Researcher: A glutamate on one of the target's strands meets both an arginine and a tyrosine from our nanobody. The target is ribosome hibernation promoting factor from Planctomycetota.

Target: MEIIIHSRHLDATEAIKNYITKKASKLTKYSTKITKIQFTLKIEGVNNIVEAICSTAKATLVAETTNADMYAAIDLVMDKLEKQIIKQKEKLKQPRRSKKEEAAPEEEEE

Starting nanobody: QVQLQESGGGLVQPGGSLRLSCAASGTLASIKSLGWYRQAPGKERELVASINSDGVTDYAESVEGRFTISRDNVKNTLYLQMNSLKPEDTAMYYCRDYEDDSWGQGTQVTVSS

Folding the sequences together gives this model.
Amino acid sequence: MEIIIHSRHLDATEAIKNYITKKASKLTKYSTKITKIQFTLKIEGVNNIVEAICSTAKATLVAETTNADMYAAIDLVMDKLEKQIIKQKEKLKQPRRSKKEEAAPEEEEE
Amino acid sequence: QVQLQESGGGLVQPGGSLRLSCAASGTLASIKSLGWYRQAPGKERELVASINSDGVTDYAESVEGRFTISRDNVKNTLYLQMNSLKPEDTAMYYCRDYEDDSWGQGTQVTVSS
């Protein structure tokens, strides 16, 4: 699995890069088909923005999060990727028979 | 190389609706994942919604429940249905093909009374 980290308008520290790598490597617990994950880190004022583009053998998964704390934004983007991996597996196992209720996004502030 | 053309932007009142379209043409290579982005003046371009080839979607928190991304694989067209529009939704909206890393030229959405 290849991990690529890009940054725009900031110098990503080694601590941030190591945190991303450690968290991203744990995604293989949910799918062994991940080939590459590209992260783009951006800052806009007080907002830390993390985009992740996760390539699998079958599909590309995309998520982006914003938070006042960079580590929190990284955690949230990983959660979104995990949820997408799970949803992808569910669609492959259970062909659509009726509308699935989509859970409203709820974010607990920490 | 995929060519992308956005349309459907315009001026709308707060609470109104618009439907954006993005037509994909060019190379017959499979288009697996697509997304809508927006950029307001002086801000970074941000992801609004994405959809992969399996129909898995993601949305920005600011638009969840108001916007719906969809695609028509026969027409190679990506849609963004925007409901309950707010002034903060005012931006240039772009579609993106992640496989080719291609962008459209953008369509302007303006929400003002």

Modeller: That is target Glu51, with numbering sequential along each chain. The nanobody lies along the target's strands, and its CDR2 loop reaches a helix. All structures and binding effects here are computed, not measured. Each trial is compared with the baseline, the best design so far.

Researcher: What is your verdict on G55Q, in CDR2?

Modeller: Very favourable; predicted binding rises sharply, making this the baseline. Gln55 keeps glycine's backbone hydrogen bond to target Lys91. Binder Asn52 gains bonds to target Thr60 and Gln88, while binder Ser33 and Glu99 lose theirs to Thr60. Replacing flexible glycine may settle the loop.

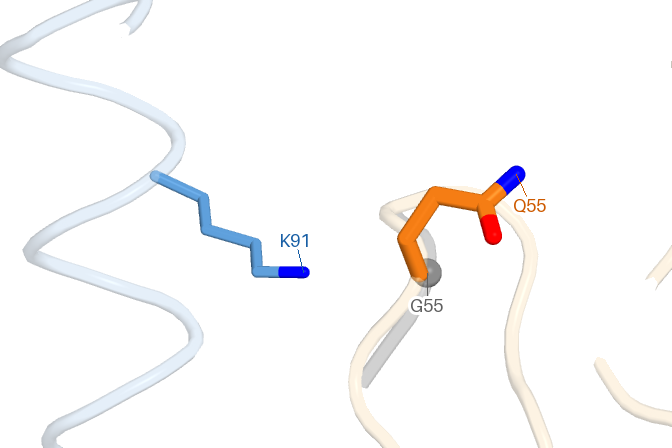
G55Q beside target Lys91, with the old side chain gray, the new one orange and target residues blue. Throughout, dashed lines are the polar contacts of just the one model drawn; the discussion ignores those that don't recur across predictions.

Researcher: Should D58R, also in CDR2, bind worse than the baseline?

Modeller: Yes, far worse by prediction. Asp58 forms a salt bridge with target Lys80 and rests against Gln84. With arginine, no reliable pose emerges, plausibly because two positive charges now face each other.

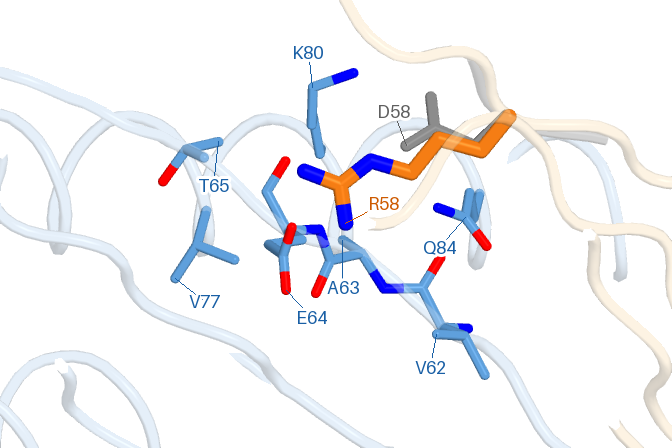
D58R laid onto the earlier pose, near target Val62, Lys80 and Gln84.

Researcher: Does S33T, in CDR1, outperform the baseline?

Modeller: No, it is predicted to underperform. Threonine keeps serine's contact with target Thr60 and adds a backbone bond there, but binder Lys32 and Asn52 lose their bonds to the backbones of target Ala57 and Thr60. The extra methyl may displace its neighbours.

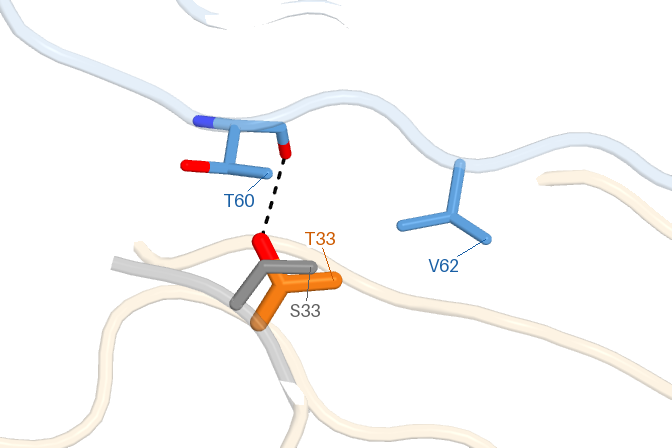
S33T with target Thr60 and Val62.

Researcher: Does V56S, in CDR2, make a weaker binder?

Modeller: Yes, much weaker in the model, with no dependable pose. Valine nestles among target Leu61, Gln84, Lys87, Gln88 and Lys91. Those long polar side chains have greasy stems, which small, polar serine probably covers poorly.

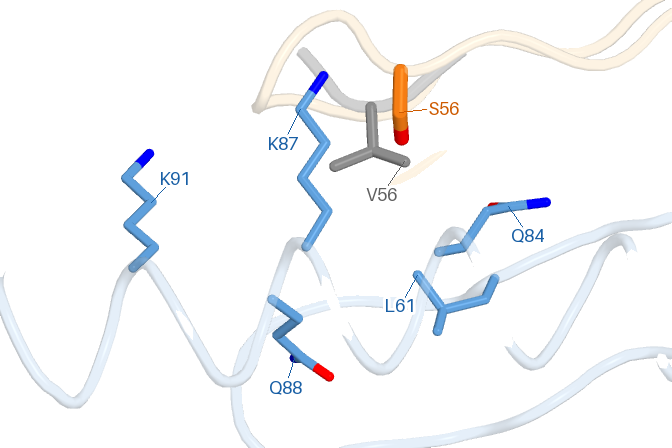
V56S among target Leu61, Gln84, Lys87, Gln88 and Lys91.

Researcher: How do you judge R96F with Y98N, both in CDR3?

Modeller: Very unfavourable; predicted binding plunges and the pose becomes uncertain. The pair removes Arg96's salt bridge to target Glu51 and the ring lying on target Ile53 and Val62. This trial cannot separate the two losses.

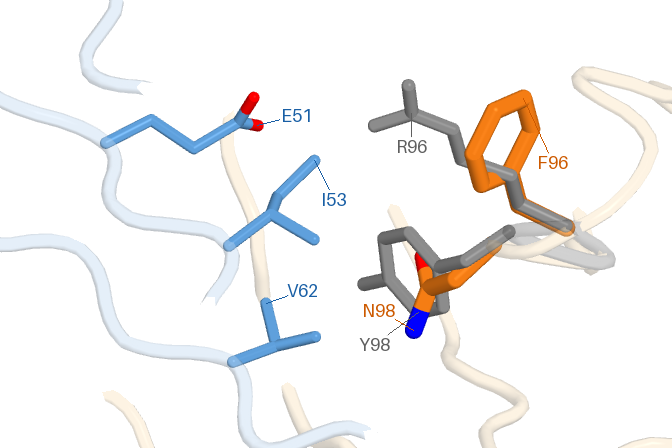
R96F and Y98N laid onto the earlier pose, with target Glu51, Ile53 and Val62.

Researcher: Should we expect Q55D with Y59R, in CDR2, to bind worse?

Modeller: Yes, far worse is the prediction. Both positions keep their backbone bonds, to target Lys91 and Lys80 respectively, but the pose shifts. Binder Lys32 leaves target Ala57 and Lys58, and binder Asn52 loses Gln88, though binder Ser33 regains Thr60. Either mutation could be responsible.

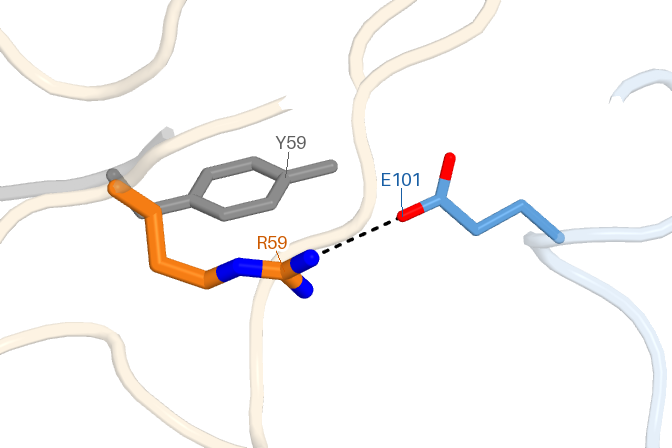
Y59R with target Glu101.

Researcher: Does N52I, in CDR2, beat the baseline?

Modeller: No, it falls far short in the prediction, without a trustworthy pose. Asparagine links the target's strand and helix by bonding to the Thr60 backbone and to Gln88. Isoleucine's side chain cannot hydrogen bond, which likely explains the drop.

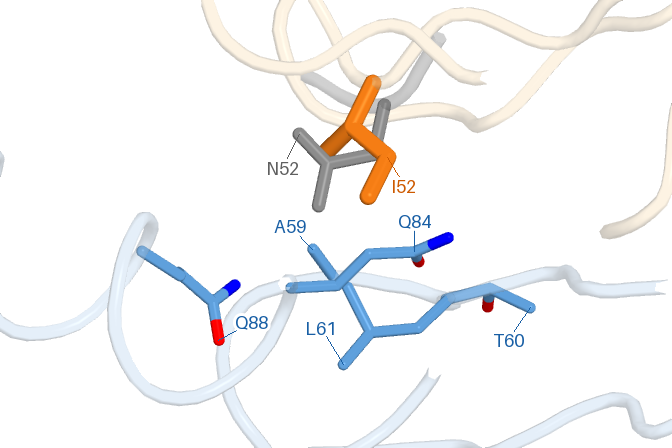
N52I near target Ala59, Thr60 and Gln88.

Researcher: Does Y98L weaken binding?

Modeller: Yes, predicted binding is weaker. Tyrosine covers target Ile53 and Val62, whereas leucine reaches only Val62. Binder Ser50 and Asn52 also each lose a hydrogen bond, although binder Glu99 regains target Thr60. A broad ring seems to suit this patch better.

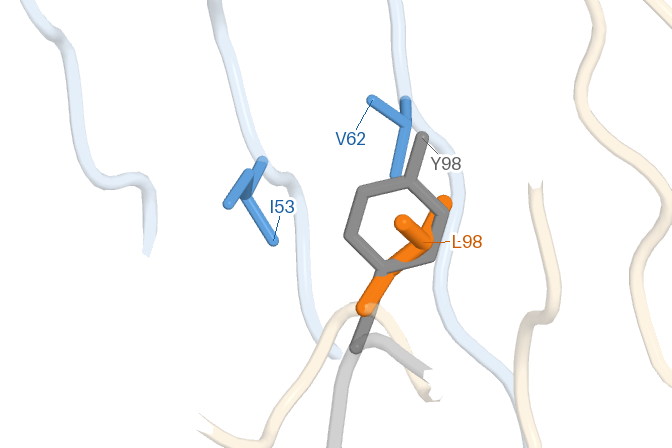
Y98L with target Ile53 and Val62.

Researcher: What is the verdict on S50G, in CDR2?

Modeller: Unfavourable; computed binding goes down. Serine bonds to the backbone of target Val62, while glycine makes no lasting contact. A new salt bridge from binder Glu44 to target Arg8 apparently does not compensate.

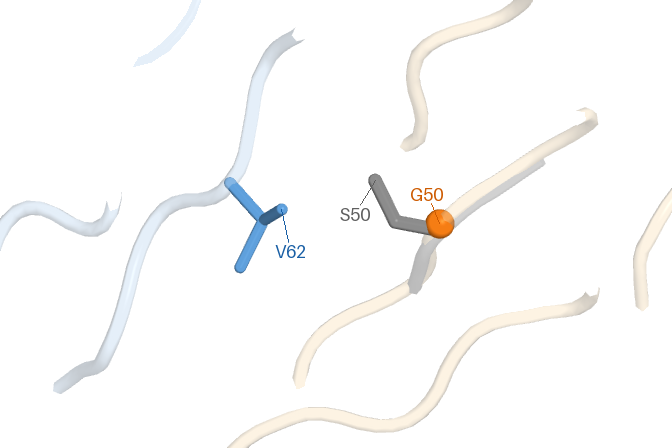
S50G beside target Val62.

Researcher: Should S50E with V56P bind worse than the baseline?

Modeller: Yes, much worse by prediction, with no settled pose. Glutamate puts a charge where serine bonded to the target backbone, and proline constrains the loop where valine met the helix. Either or both could be the cause.

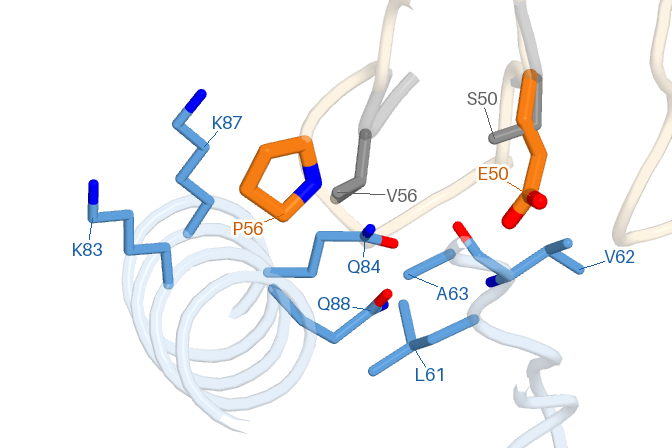
S50E and V56P laid onto the earlier pose, near target Val62, Gln84, Lys87 and Gln88.

Researcher: Does S30N, in CDR1, together with D58A outperform the baseline?

Modeller: No, the pair is predicted to underperform badly. Neither residue at position 30 holds a contact. Ala58 gives up the salt bridge to target Lys80 and only grazes Val62 and Gln84, while binder Lys32 and Glu44 also lose contacts. I suspect the missing charge, though this trial does not isolate it.

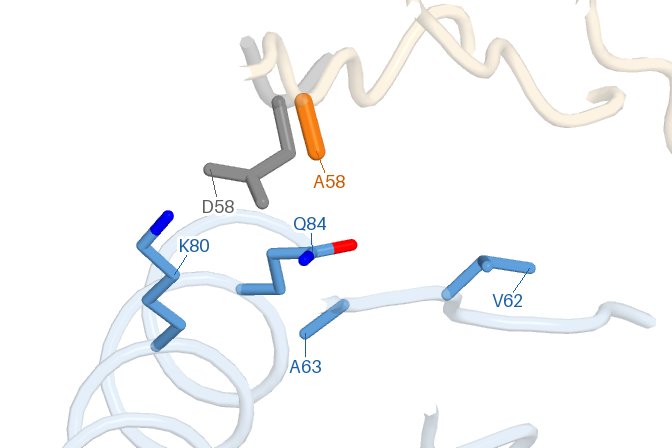
D58A with target Val62, Ala63, Lys80 and Gln84.

Researcher: Is the R96Y variant a weaker binder?

Modeller: Yes, far weaker as modelled, and its placement is uncertain. Tyrosine can hydrogen bond, but it lacks the positive charge that pairs arginine with target Glu51.

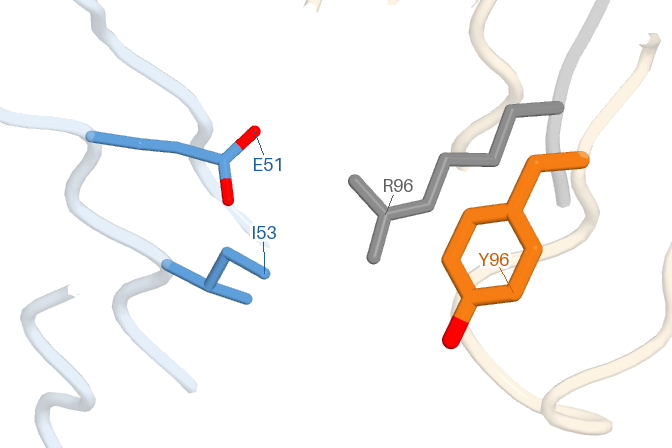
R96Y with target Glu51 and Ile53.

Researcher: What is your verdict on S50N with D54E, both in CDR2?

Modeller: Favourable; predicted binding goes up, and both mutations join the baseline. Asn50 keeps serine's bond to the backbone of target Val62 and also presses against that residue. Glu54 still touches target Gln88 but loses aspartate's hydrogen bond to it. The added packing may help, but neither mutation can take the credit alone.

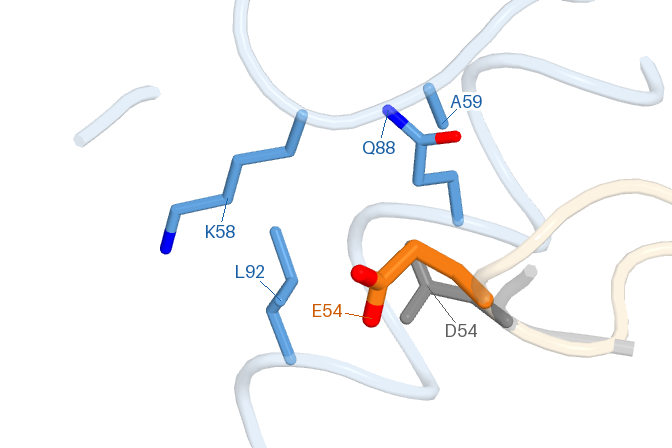
D54E near target Lys58, Ala59, Gln88 and Leu92.

Researcher: Should R96D bind worse than this baseline?

Modeller: Yes, it is expected to bind far worse, and no clear pose appears. The salt bridge to target Glu51 gives way to two negative charges, which presumably repel.

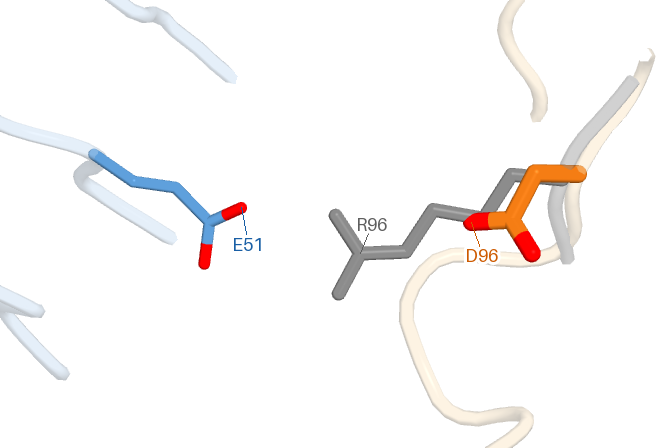
R96D laid onto the earlier pose, with target Glu51.

Researcher: Does S53N, in CDR2, outperform the baseline?

Modeller: No, they are predicted to perform alike, so serine stays. Both residues bond to the backbone of target Lys58. Asparagine also touches target Ala59, to no evident benefit.

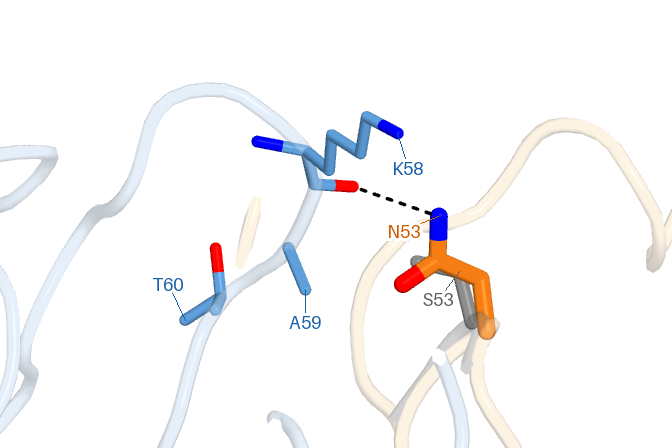
S53N with target Lys58, Ala59 and Thr60.

Researcher: Does Y98F make a weaker binder?

Modeller: Not weaker; stronger in the prediction, and it becomes the baseline. In the preceding baseline, tyrosine rests only on target Val62, while phenylalanine covers Ile53 too. Dropping the hydroxyl may let the ring sit better on these hydrophobic side chains.

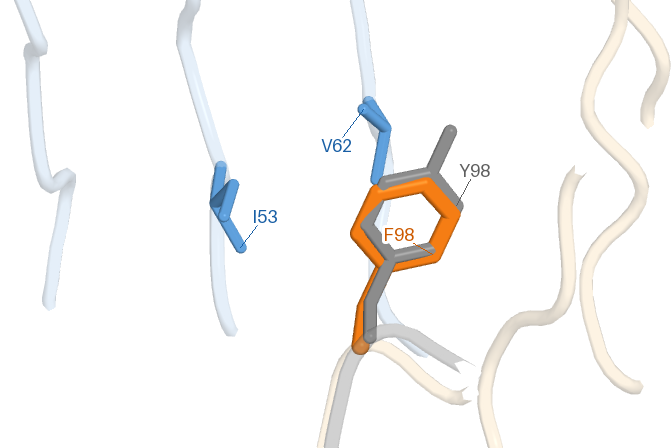
Y98F with target Ile53 and Val62.

Researcher: How do you judge R96Q?

Modeller: Very unfavourable; predicted binding drops steeply, with no credible pose. Glutamine is long and polar but neutral, so it cannot form the salt bridge to target Glu51. Every replacement tried here lacks positive charge, which suggests that charge matters.

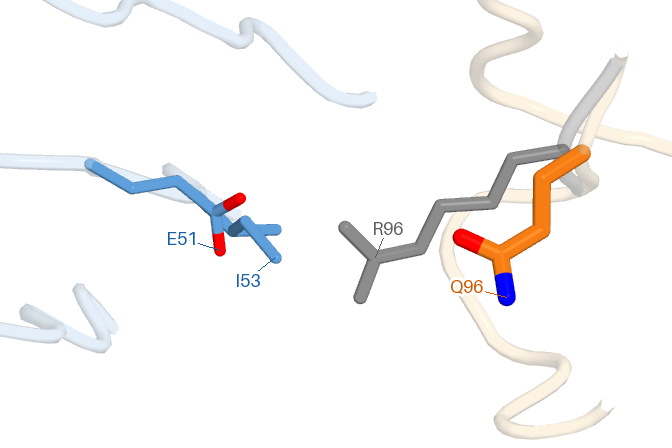
R96Q laid onto the earlier pose, with target Glu51 and Ile53.

Researcher: Which design is best overall?

Modeller: The one carrying G55Q, S50N, D54E and Y98F. It is predicted to bind far better than the start, with a confidently modelled interface.

Final nanobody: QVQLQESGGGLVQPGGSLRLSCAASGTLASIKSLGWYRQAPGKERELVANINSEQVTDYAESVEGRFTISRDNVKNTLYLQMNSLKPEDTAMYYCRDFEDDSWGQGTQVTVSS

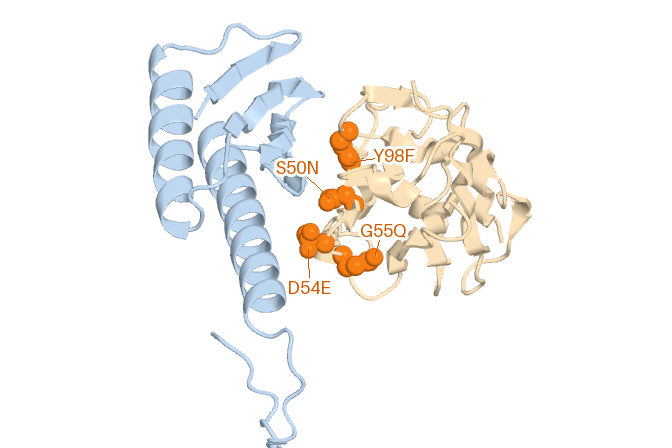
The final complex, with the target pale blue, the binder pale orange and side chains that differ from the start as orange spheres.

Researcher: So what does this target want from a binder?

Modeller: The predictions favour two charge pairs: binder Arg96 with target Glu51, and binder Asp58 with target Lys80. They also favour two hydrophobic contacts: a ring at binder position 98, preferably phenylalanine, over target Ile53 and Val62, and valine at binder position 56 against the helix.

Between these, they favour compact polar side chains that bond to the target's exposed backbone, with binder Asn50 at Val62 and Asn52 at Thr60. Glutamine is preferred to glycine at binder position 55, though it shows no steady contact in the final design. Binder framework residues Tyr37 and Leu47 also meet the strands but go untested.

In the binder, the predictions argue against removing or reversing either paired charge, shrinking positions 50, 56 or 98, making position 52 hydrophobic, or branching position 33.